# A nanobody against Ascaris suum extracellular globin

The target is the globin domain of the extracellular globin from Ascaris suum.

Target sequence: CMRSLQHIDIGHSETAKQNGIDLYKHMFENYPSMREAFKDRENYTAEDVQKDPFFVKQGQRILLACHLLCASYDDEETFHMYVHELMERHERLGVQLPDQHWTDFWKLFEEFLEKKSHLCEHTKHAWAVIGKEFAYEATRHGK

Starting nanobody, numbered sequentially rather than by an antibody scheme: EVQLVESGGGVVQPGGSLRLSCAASGFTISKYVLYWYRQAAGIERELIASIYINGLTEYVDSVKGRFTISRDNSENTMYLQMNSLRAEDTGLYYCTALRIRKSGGLSLRVTEYWGQGTLVTVSS

Structure prediction before any mutation:
């Protein structure tokens, strides 16, 4: 049984840039513990996120990562390698995040997608599956 | 063509055990998340156990510690070991297989297969 899915554009269009900014606005409004990863921006409001060009670039990067995660999901080995590469990147940047952060990110992401477009229950379930497998791999990194 | 076929259901006394099997044909289960659902008479189907591609398992609280889901990709089959069975475990047990692929942008294509069900009756 095949189901129609919603999608969010990425790239260099103004809509795509705003999609990335909106993800971070949602994070900063609703997930205050995650702000700690953003040195010198820990107390930003959603308005501060909107105005700071840093979040245009960060938004593009995080949405691209989400695209690559879902594109690789159908190949377990590739998905696994990419998740661990993302964790290694955070380590190289000196960013250490609690295990709960990786679980919470996917809750945040599903909420973001719902705001951008209505998600049917099948689509919500699919993202929850990807998120659970991501968090499981991420929390096992280095162990 | 594509099938999921459950087997192993039957009548068992409370406290007994059963092992359900779900054999797939027409596709390989290795890229699928696999689930067991159950449906008691007059009630909606309930997800009771999940096994993910990476080996993660999850259970509904009512079966945690009593039921074990497992998969054997080489036999193209998954299993549900049910121990310490109770009367409330009575129902039709269905296996499902779910595959997720990217279709464009952040859009997902979901493929889902269902078995026909195997009846488990726990009675004293």
């Amino acid at each position: 049984c095949m189901r129609s899915l919603q999608h969010i554009d990425i790239g260099h269009s103004e809509t795509a840039k705003q999609n990335g900014i909106d993800l971070y606005k949602h994070m900063f409004e609703n997930y205050p513990s995650m702000r700690e990863a953003f040195k010198d921006r820990e107390n930003y409001t959603a308005e501060d996120v909107q105005k700071d060009p840093f979040f245009v670039k960060q938004g593009q990067r995080i949405l691209l990562a989400c695209h690559l995660l879902c594109a690789s999901y159908d190949d377990e080995e590739t998905f696994h390698m990419y998740v661990h590469e993302l964790m290694e990147r955070h380590e190289r940047l000196g960013v250490q995040l609690p295990d709960q952060h990786w679980t919470d990110f996917w809750k945040l992401f599903e909420e973001f997608l719902e705001k951008k477009s209505h998600l049917c229950e099948h689509t919500k379930h699919a993202w929850a599956v990807i998120g659970k497998e991501f968090a499981y791999e991420a929390t096992r990194h280095g162990k | 063509e594509v099938q999921l076929v459950e087997s192993g259901g039957g009548v068992v006394q409370p406290g007994g055990s059963l092992r359900l099997s779900c054999a797939a044909s027409g596709f390989t289960i290795s890229k699928y998340v696999l689930y067991w659902y159950r449906q008691a008479a007059g009630i909606e189907r309930e997800l009771i156990a999940s096994i993910y591609i990476n080996g993660l398992t999850e259970y509904v609280d009512s079966v945690k510690g009593r039921f074990t889901i497992s998969r054997d990709n080489s036999e193209n089959t998954m299993y549900l070991q049910m121990n310490s069975l109770r009367a409330e475990d009575t129902g039709l047990y269905y296996c499902t297989a779910l595959r997720i692929r990217k279709s464009g942008g952040l859009s997902l294509r979901v493929t889902e297969y269902w078995g026909q069900g195997t009846l488990v009756t726990v009675s004293s």

Every structure and outcome here comes from computational prediction, not from measurement.

## Contacts along CDR2 and CDR3

Step 1. Binder Ile53 rests against target Tyr73 and Glu76, and its backbone hydrogen-bonds to Glu133. What is the expected outcome of I53L relative to the starting baseline?

Prediction: Likely comparable, so the baseline stays. Leucine keeps the Tyr73 contact and the backbone bond but leaves Glu76, suggesting that the exact branching of this side chain matters little.

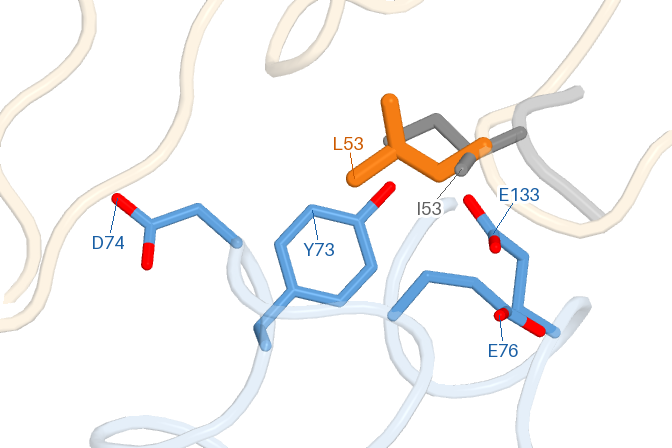
I53L, with the old side chain in gray, the new one in orange, and target Tyr73, Asp74, Glu76 and Glu133 in blue. In every panel, a dashed line is a polar contact in that particular model; some don't hold up in repeat predictions, and the text doesn't count them.

Step 2. Binder Ser107 touches target Leu5 and hydrogen-bonds to the Gln6 backbone, while binder Glu112 hydrogen-bonds to target His122. Does S107K/E112D weaken or strengthen the grip?

Prediction: Neither; the modelled grip is essentially unchanged, and the edits are dropped. Both new residues only graze the target. A new backbone hydrogen bond from binder Leu108 to target Ser4 may offset the lost bonds.

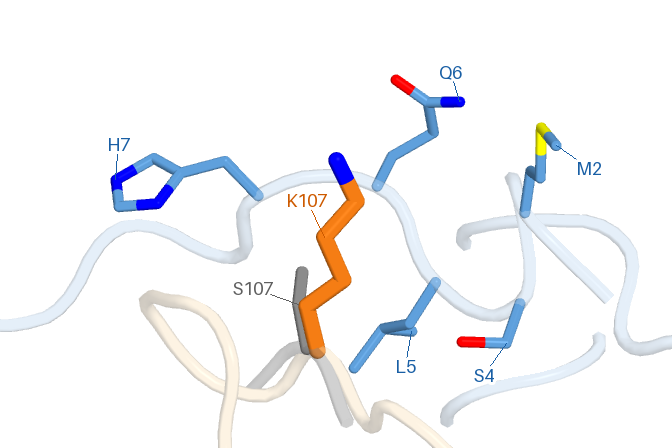
S107K beside target Met2, Ser4, Leu5, Gln6 and His7.

Step 3. Binder Arg99, in CDR3, forms a salt bridge with target Asp74. Does R99Y gain or lose affinity?

Prediction: Neither; computed affinity is conserved, and Arg99 stays. Tyrosine lies against Asp74 and hydrogen-bonds to it, so a neutral donor can apparently stand in for the charge.

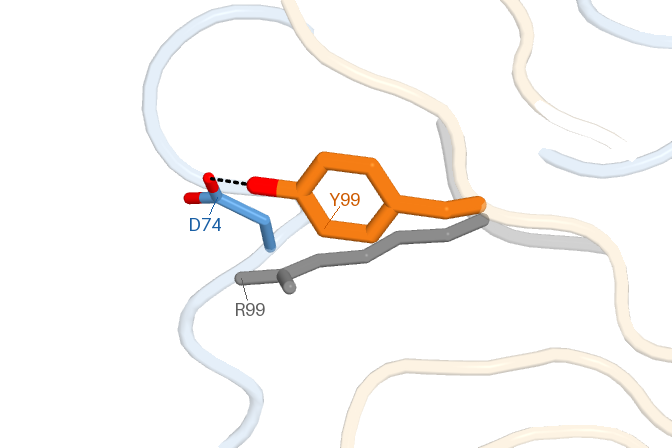
R99Y beside target Asp74.

Step 4. Binder Leu56, in CDR2, leans on target Tyr136. What is the binding outcome of L56W?

Prediction: A reduction in expected binding, so Leu56 remains. Tryptophan touches both Tyr136 and Lys132 of the target, but binder Tyr52 loses its packing and hydrogen bond with that lysine. The large ring may disrupt its neighbor's contacts.

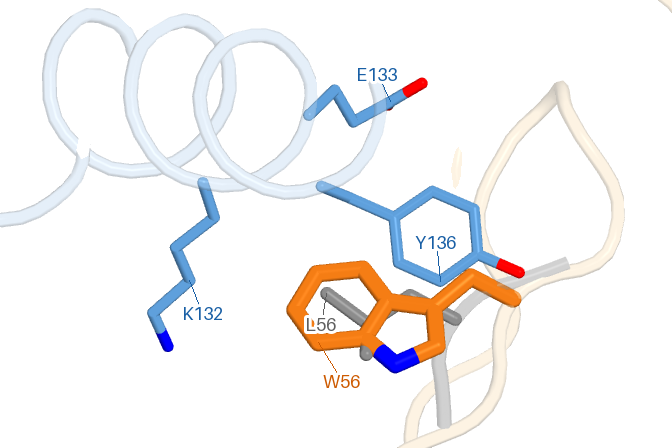
L56W with target Lys132, Glu133 and Tyr136.

## The middle of CDR3 and the CDR2 patch

Step 5. Binder Leu106 sits among target Ile8, Cys66, His67 and Trp127. How is L106W expected to compare with the baseline?

Prediction: Likely slightly improved, and L106W joins the baseline. Tryptophan keeps those partners, adds target Leu5, Ile10, Leu63 and Phe109, and hydrogen-bonds to the Ile8 backbone. It probably fills this largely hydrophobic pocket more completely.

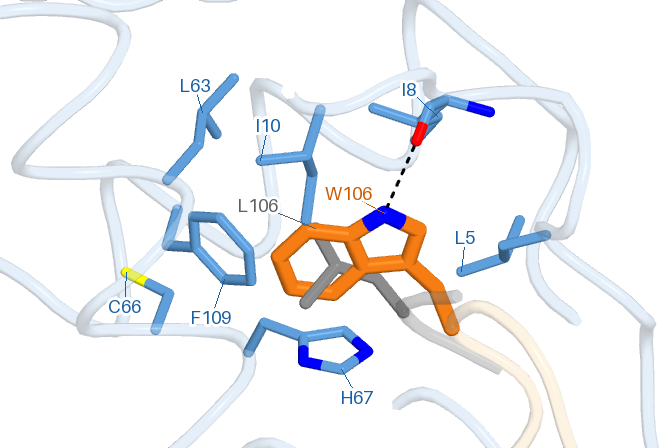
L106W among target Leu5, Ile8, Ile10, Leu63, Cys66, His67 and Phe109.

Step 6. Binder Trp106 now occupies that pocket, and binder Arg109 lies against target Met2. Does W106G/R109E tighten or loosen the grip?

Prediction: It loosens the modelled grip, and the pair is discarded. Glu109 still reaches Met2, but Gly106 merely brushes target His7. Emptying the pocket is a plausible cause, although the charge reversal at 109 may contribute.

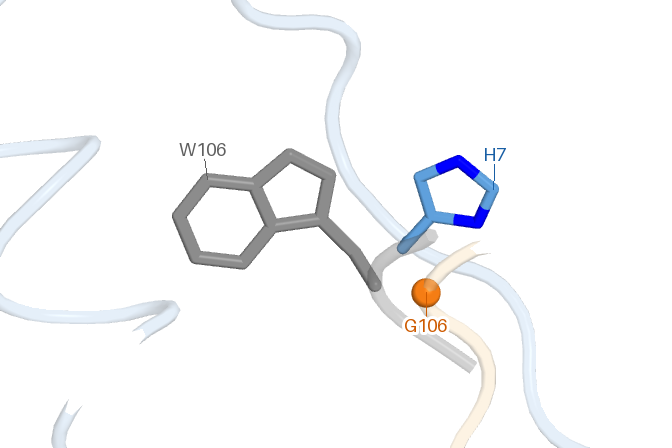
W106G near target His7, with the old binder laid onto the new pose.

Step 7. Binder Ile53 contacts target Tyr73, Glu76 and Glu133, while binder Ser107 now hydrogen-bonds to target Ser4 and the backbones of Arg3 and Leu5. Does affinity rise or fall with I53R/S107K?

Prediction: Neither; predicted affinity holds, as does the baseline. Arg53 hydrogen-bonds to Tyr73 and forms a salt bridge with Glu133. Lys107 trades serine's bonds for contact with target Met2 and Gln6, and binder Trp106 slips from target Ile8 and Phe109. Gains and losses may cancel.

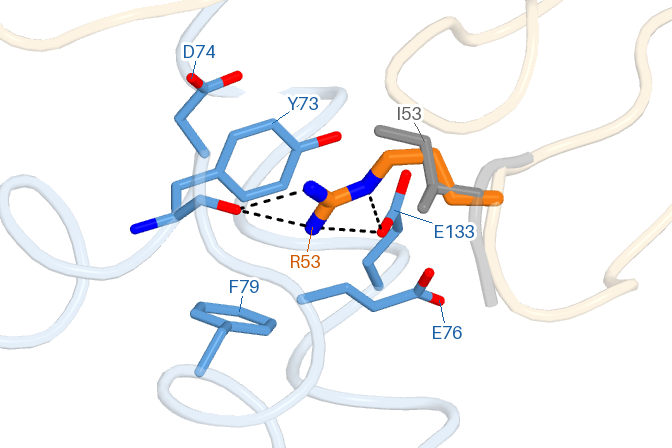
I53R with target Tyr73, Asp74, Glu76, Phe79 and Glu133.

Step 8. Binder Lys102 lies along a target helix at His67, Cys70 and Ala71. What does K102Y do to binding?

Prediction: An improvement in computed binding, and K102Y is carried forward. Tyrosine covers the same residues and adds a hydrogen bond to His67, while binder Val110 regains contact with target His122. An aromatic ring probably suits this mostly uncharged surface better than a flexible, charged chain.

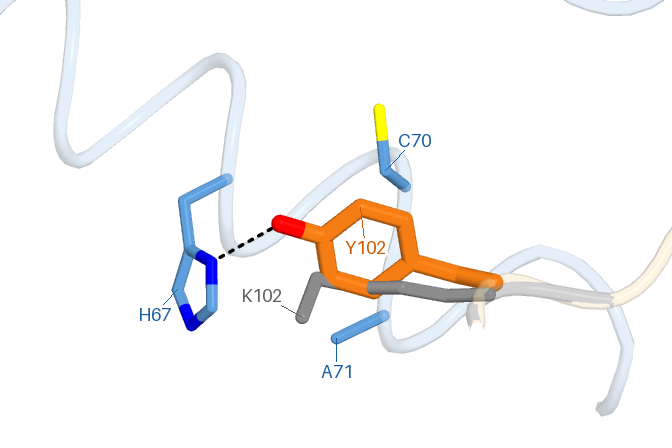
K102Y against target His67, Cys70 and Ala71.

## The target's C-terminal helix and the pocket at Ile8

Step 9. Binder Tyr52 spans target Val129, Lys132 and Glu133. What outcome is expected for Y52V?

Prediction: Likely impaired relative to the baseline, so Tyr52 stays. Valine reaches only Glu133 and seems too short to cover neighboring turns of the helix as the ring does.

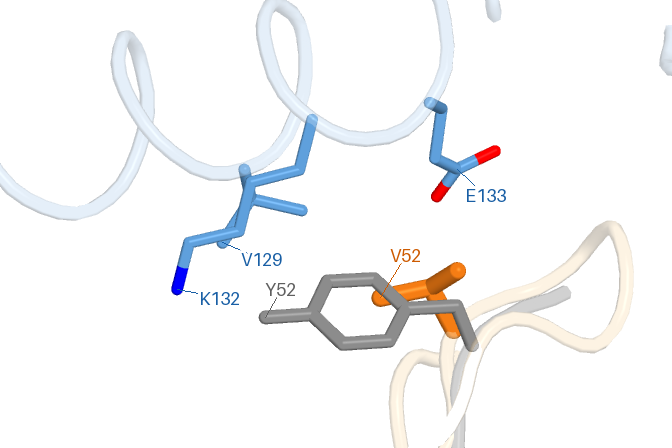
Y52V with target Val129, Lys132 and Glu133.

Step 10. Binder Ile53 touches target Glu76 and bonds through its backbone to Glu133, while binder Trp106 fills the pocket around target Ile8. Does I53P/W106L weaken or strengthen the grip?

Prediction: Neither; the predicted grip is about the same, and the pair is set aside. Proline, which lacks a backbone NH, loses the Glu133 bond. Leu106 still contacts target Ile8, Ile10, Cys66, His67 and Phe109, and binder Gly105 now bonds to the Ile8 backbone, perhaps replacing tryptophan's bond.

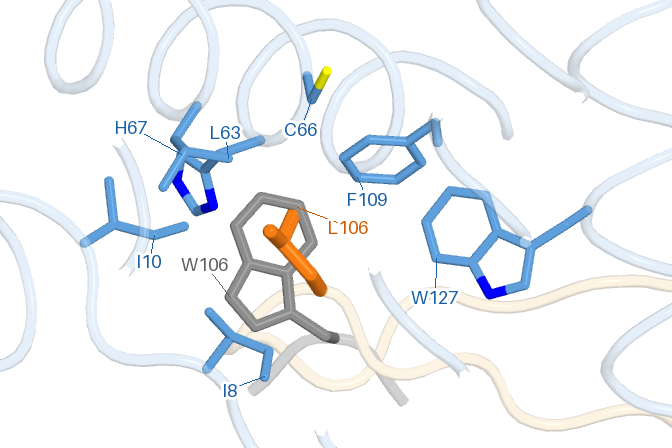
W106L among target Ile8, Ile10, Leu63, Cys66, His67, Phe109 and Trp127.

Step 11. Binder Trp106 remains in that pocket, and binder Val110 touches target His122. Does W106L/V110I gain or lose affinity?

Prediction: It gains predicted affinity, and both edits enter the baseline. Leu106 and Gly105 make the same contacts as in step 10, while Ile110 extends to target Ala126 as well as His122. That extra nonpolar contact may help, but V110I is not tested alone, so the credit belongs to the pair.

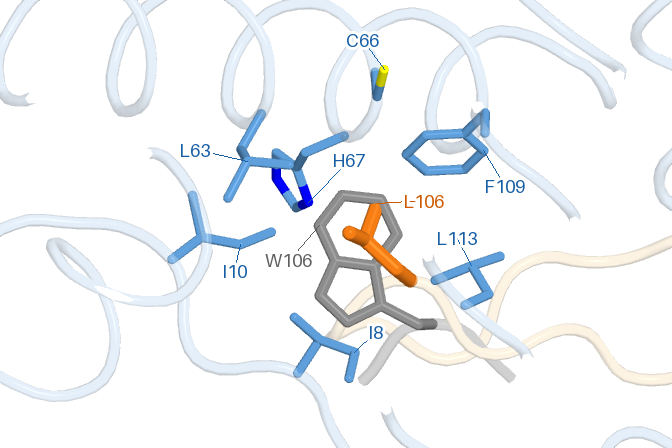
W106L among target Ile8, Ile10, Leu63, Cys66, His67, Phe109 and Leu113.

Step 12. Binder Tyr35, in CDR1, touches and hydrogen-bonds to target His125, and binder Leu108 nestles against target Ala126, Trp127 and Ile130. What is the binding outcome of Y35S/L108Y?

Prediction: A large reduction in expected binding, and neither edit is kept. The binder cannot be placed reliably, so there are no new contacts to explain the result. Serine may be too short for His125, tyrosine may crowd the space around position 108, or both.

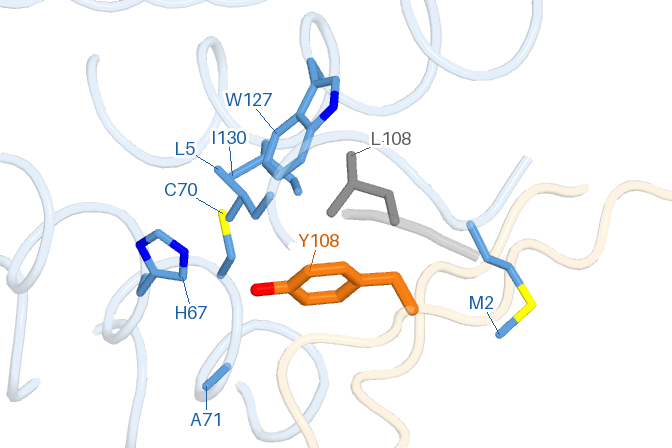
L108Y with target Met2, Leu5, His67, Cys70, Ala71, Trp127 and Ile130.

## Around the target's charged surface

Step 13. Binder Arg101 only skims target Asp74, and binder Arg109 sits near the like charge of target Arg3. How is R101N/R109D expected to fare?

Prediction: Likely comparable to the baseline, which is retained. Asn101 has no stable partner, and Asp109 rests against Arg3. Any relief of repulsion may be offset by binder Lys31 losing its salt bridge and hydrogen bond to target Asp74.

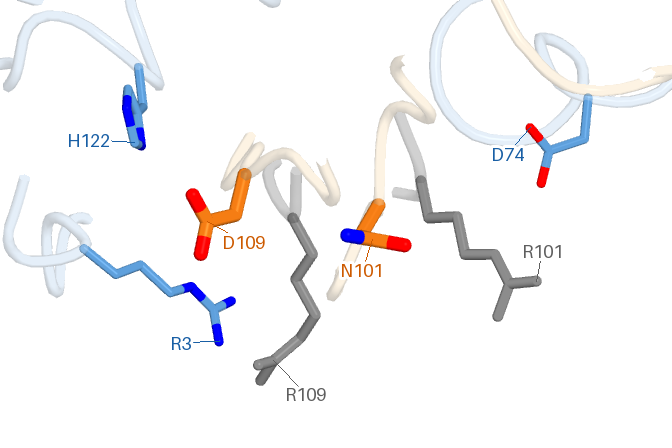
R101N/R109D with target Arg3, Asp74 and His122.

Step 14. Binder Ile53 meets target Tyr73 and Glu76, with a backbone bond to Glu133. Does I53H tighten or loosen the grip?

Prediction: Neither; the computed grip is essentially unchanged, and the edit is not kept. Histidine hydrogen-bonds to each of those residues, but losses elsewhere, including the bond from binder Asn54 to the target Glu133 backbone, may balance this.

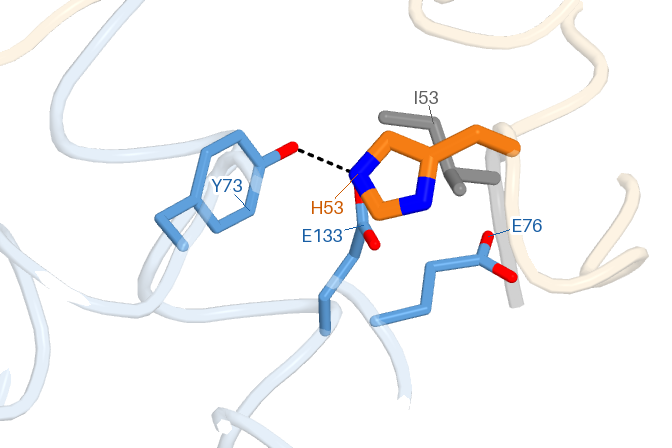
I53H beside target Tyr73, Glu76 and Glu133.

Step 15. Binder Leu56 still rests on target Tyr136. Does L56K gain or lose affinity?

Prediction: It loses modelled affinity, so leucine stays. Lysine also touches Tyr136, but binder Ile53 loses contact with target Glu76, and binder Asn54 loses its bond to the target Glu133 backbone. A positive charge near target Lys132 may unsettle the loop.

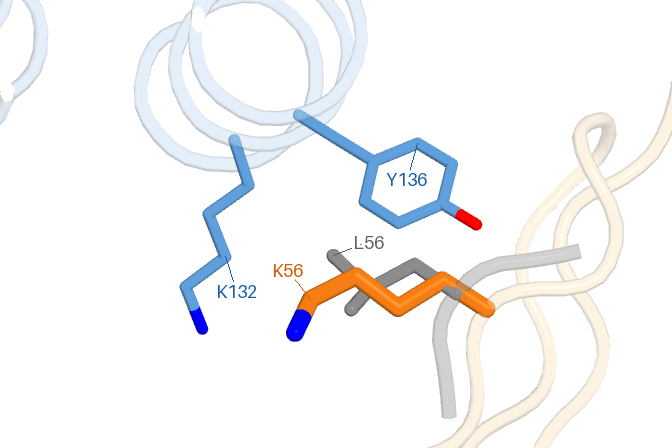
L56K beside target Lys132 and Tyr136.

Step 16. Binder Glu58 forms a salt bridge with target Lys132, and binder Glu112 hydrogen-bonds to target His122. What does E58N/E112Y do to binding?

Prediction: No meaningful shift is expected, and the baseline stands. Asn58 hardly reaches Lys132, and Tyr112 lies against His122 without the hydrogen bond. These polar links seem dispensable, or else the new packing makes up for them.

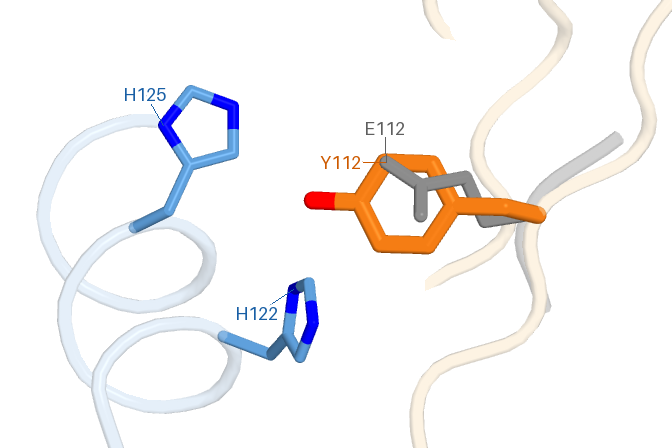
E112Y near target His122 and His125.

Step 17. Binder Ile53 contacts target Tyr73, Glu76 and Glu133, and binder Ser107 hydrogen-bonds to the target Gln6 backbone. What is the expected outcome of I53R/S107G?

Prediction: Likely slightly improved, and both edits are adopted. Arg53 keeps the packing, hydrogen-bonds to the side chain and backbone of Tyr73, and forms a salt bridge with Glu133. Gly107 makes little contact, but its flexibility may permit the new backbone bond between binder Leu108 and target Ser4. I53R/S107K is neutral on an earlier baseline, and neither edit here can be credited alone.

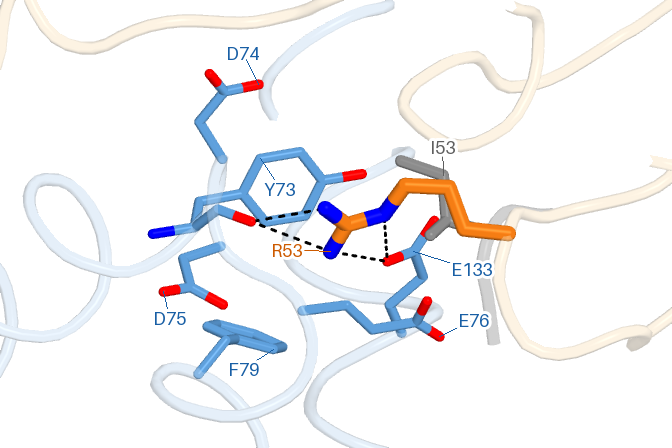
I53R with target Tyr73, Asp74, Asp75, Glu76, Phe79 and Glu133.

## The whole interface

The best design overall carries I53R/K102Y/S107G/V110I, with position 106 back at its original leucine. It is predicted to bind far better than the starting nanobody, and its interface is modelled with confidence.

Final sequence: EVQLVESGGGVVQPGGSLRLSCAASGFTISKYVLYWYRQAAGIERELIASIYRNGLTEYVDSVKGRFTISRDNSENTMYLQMNSLRAEDTGLYYCTALRIRYSGGLGLRITEYWGQGTLVTVSS

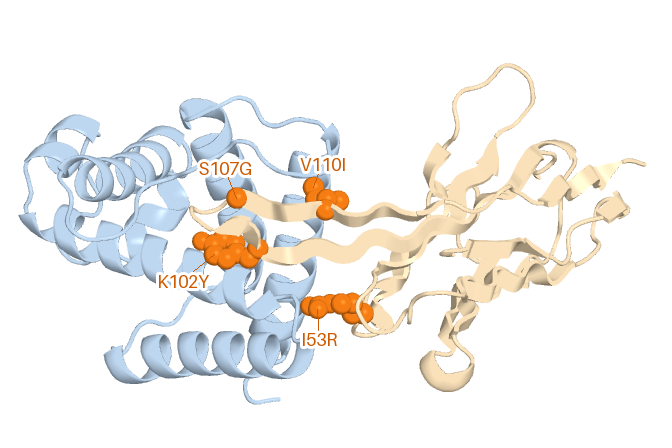
The final complex, with the target in pale blue, the binder in pale orange, and side chains that differ from the start as orange spheres.

What does this target want from a binder? The predictions favor a CDR3 that covers its nonpolar surfaces. Binder position 106 suits leucine or tryptophan in the pocket around target Ile8 and Cys66, and position 102 does better with tyrosine than lysine against target His67. Binder Ile100, Leu108 and Ile110 lay aliphatic side chains along the target helix from His122 to Ile130, although their separate contributions are untested.

In the binder's CDR2, the predictions favor an aromatic Tyr52 across that helix and a medium-sized, uncharged Leu56 against target Tyr136. Binder position 53 is tolerant, with arginine there and glycine at 107 together giving a slight edge. The edits tried at binder positions 58, 99, 101 and 112 change little, even where a salt bridge disappears.

The predictions disfavor shrinking binder Tyr52, placing bulk or positive charge at 56, and emptying the pocket at 106 while reversing the charge at 109. They count most heavily against combining a small residue at 35 with a bulky aromatic at 108, and so favor keeping binder Tyr35 and Leu108.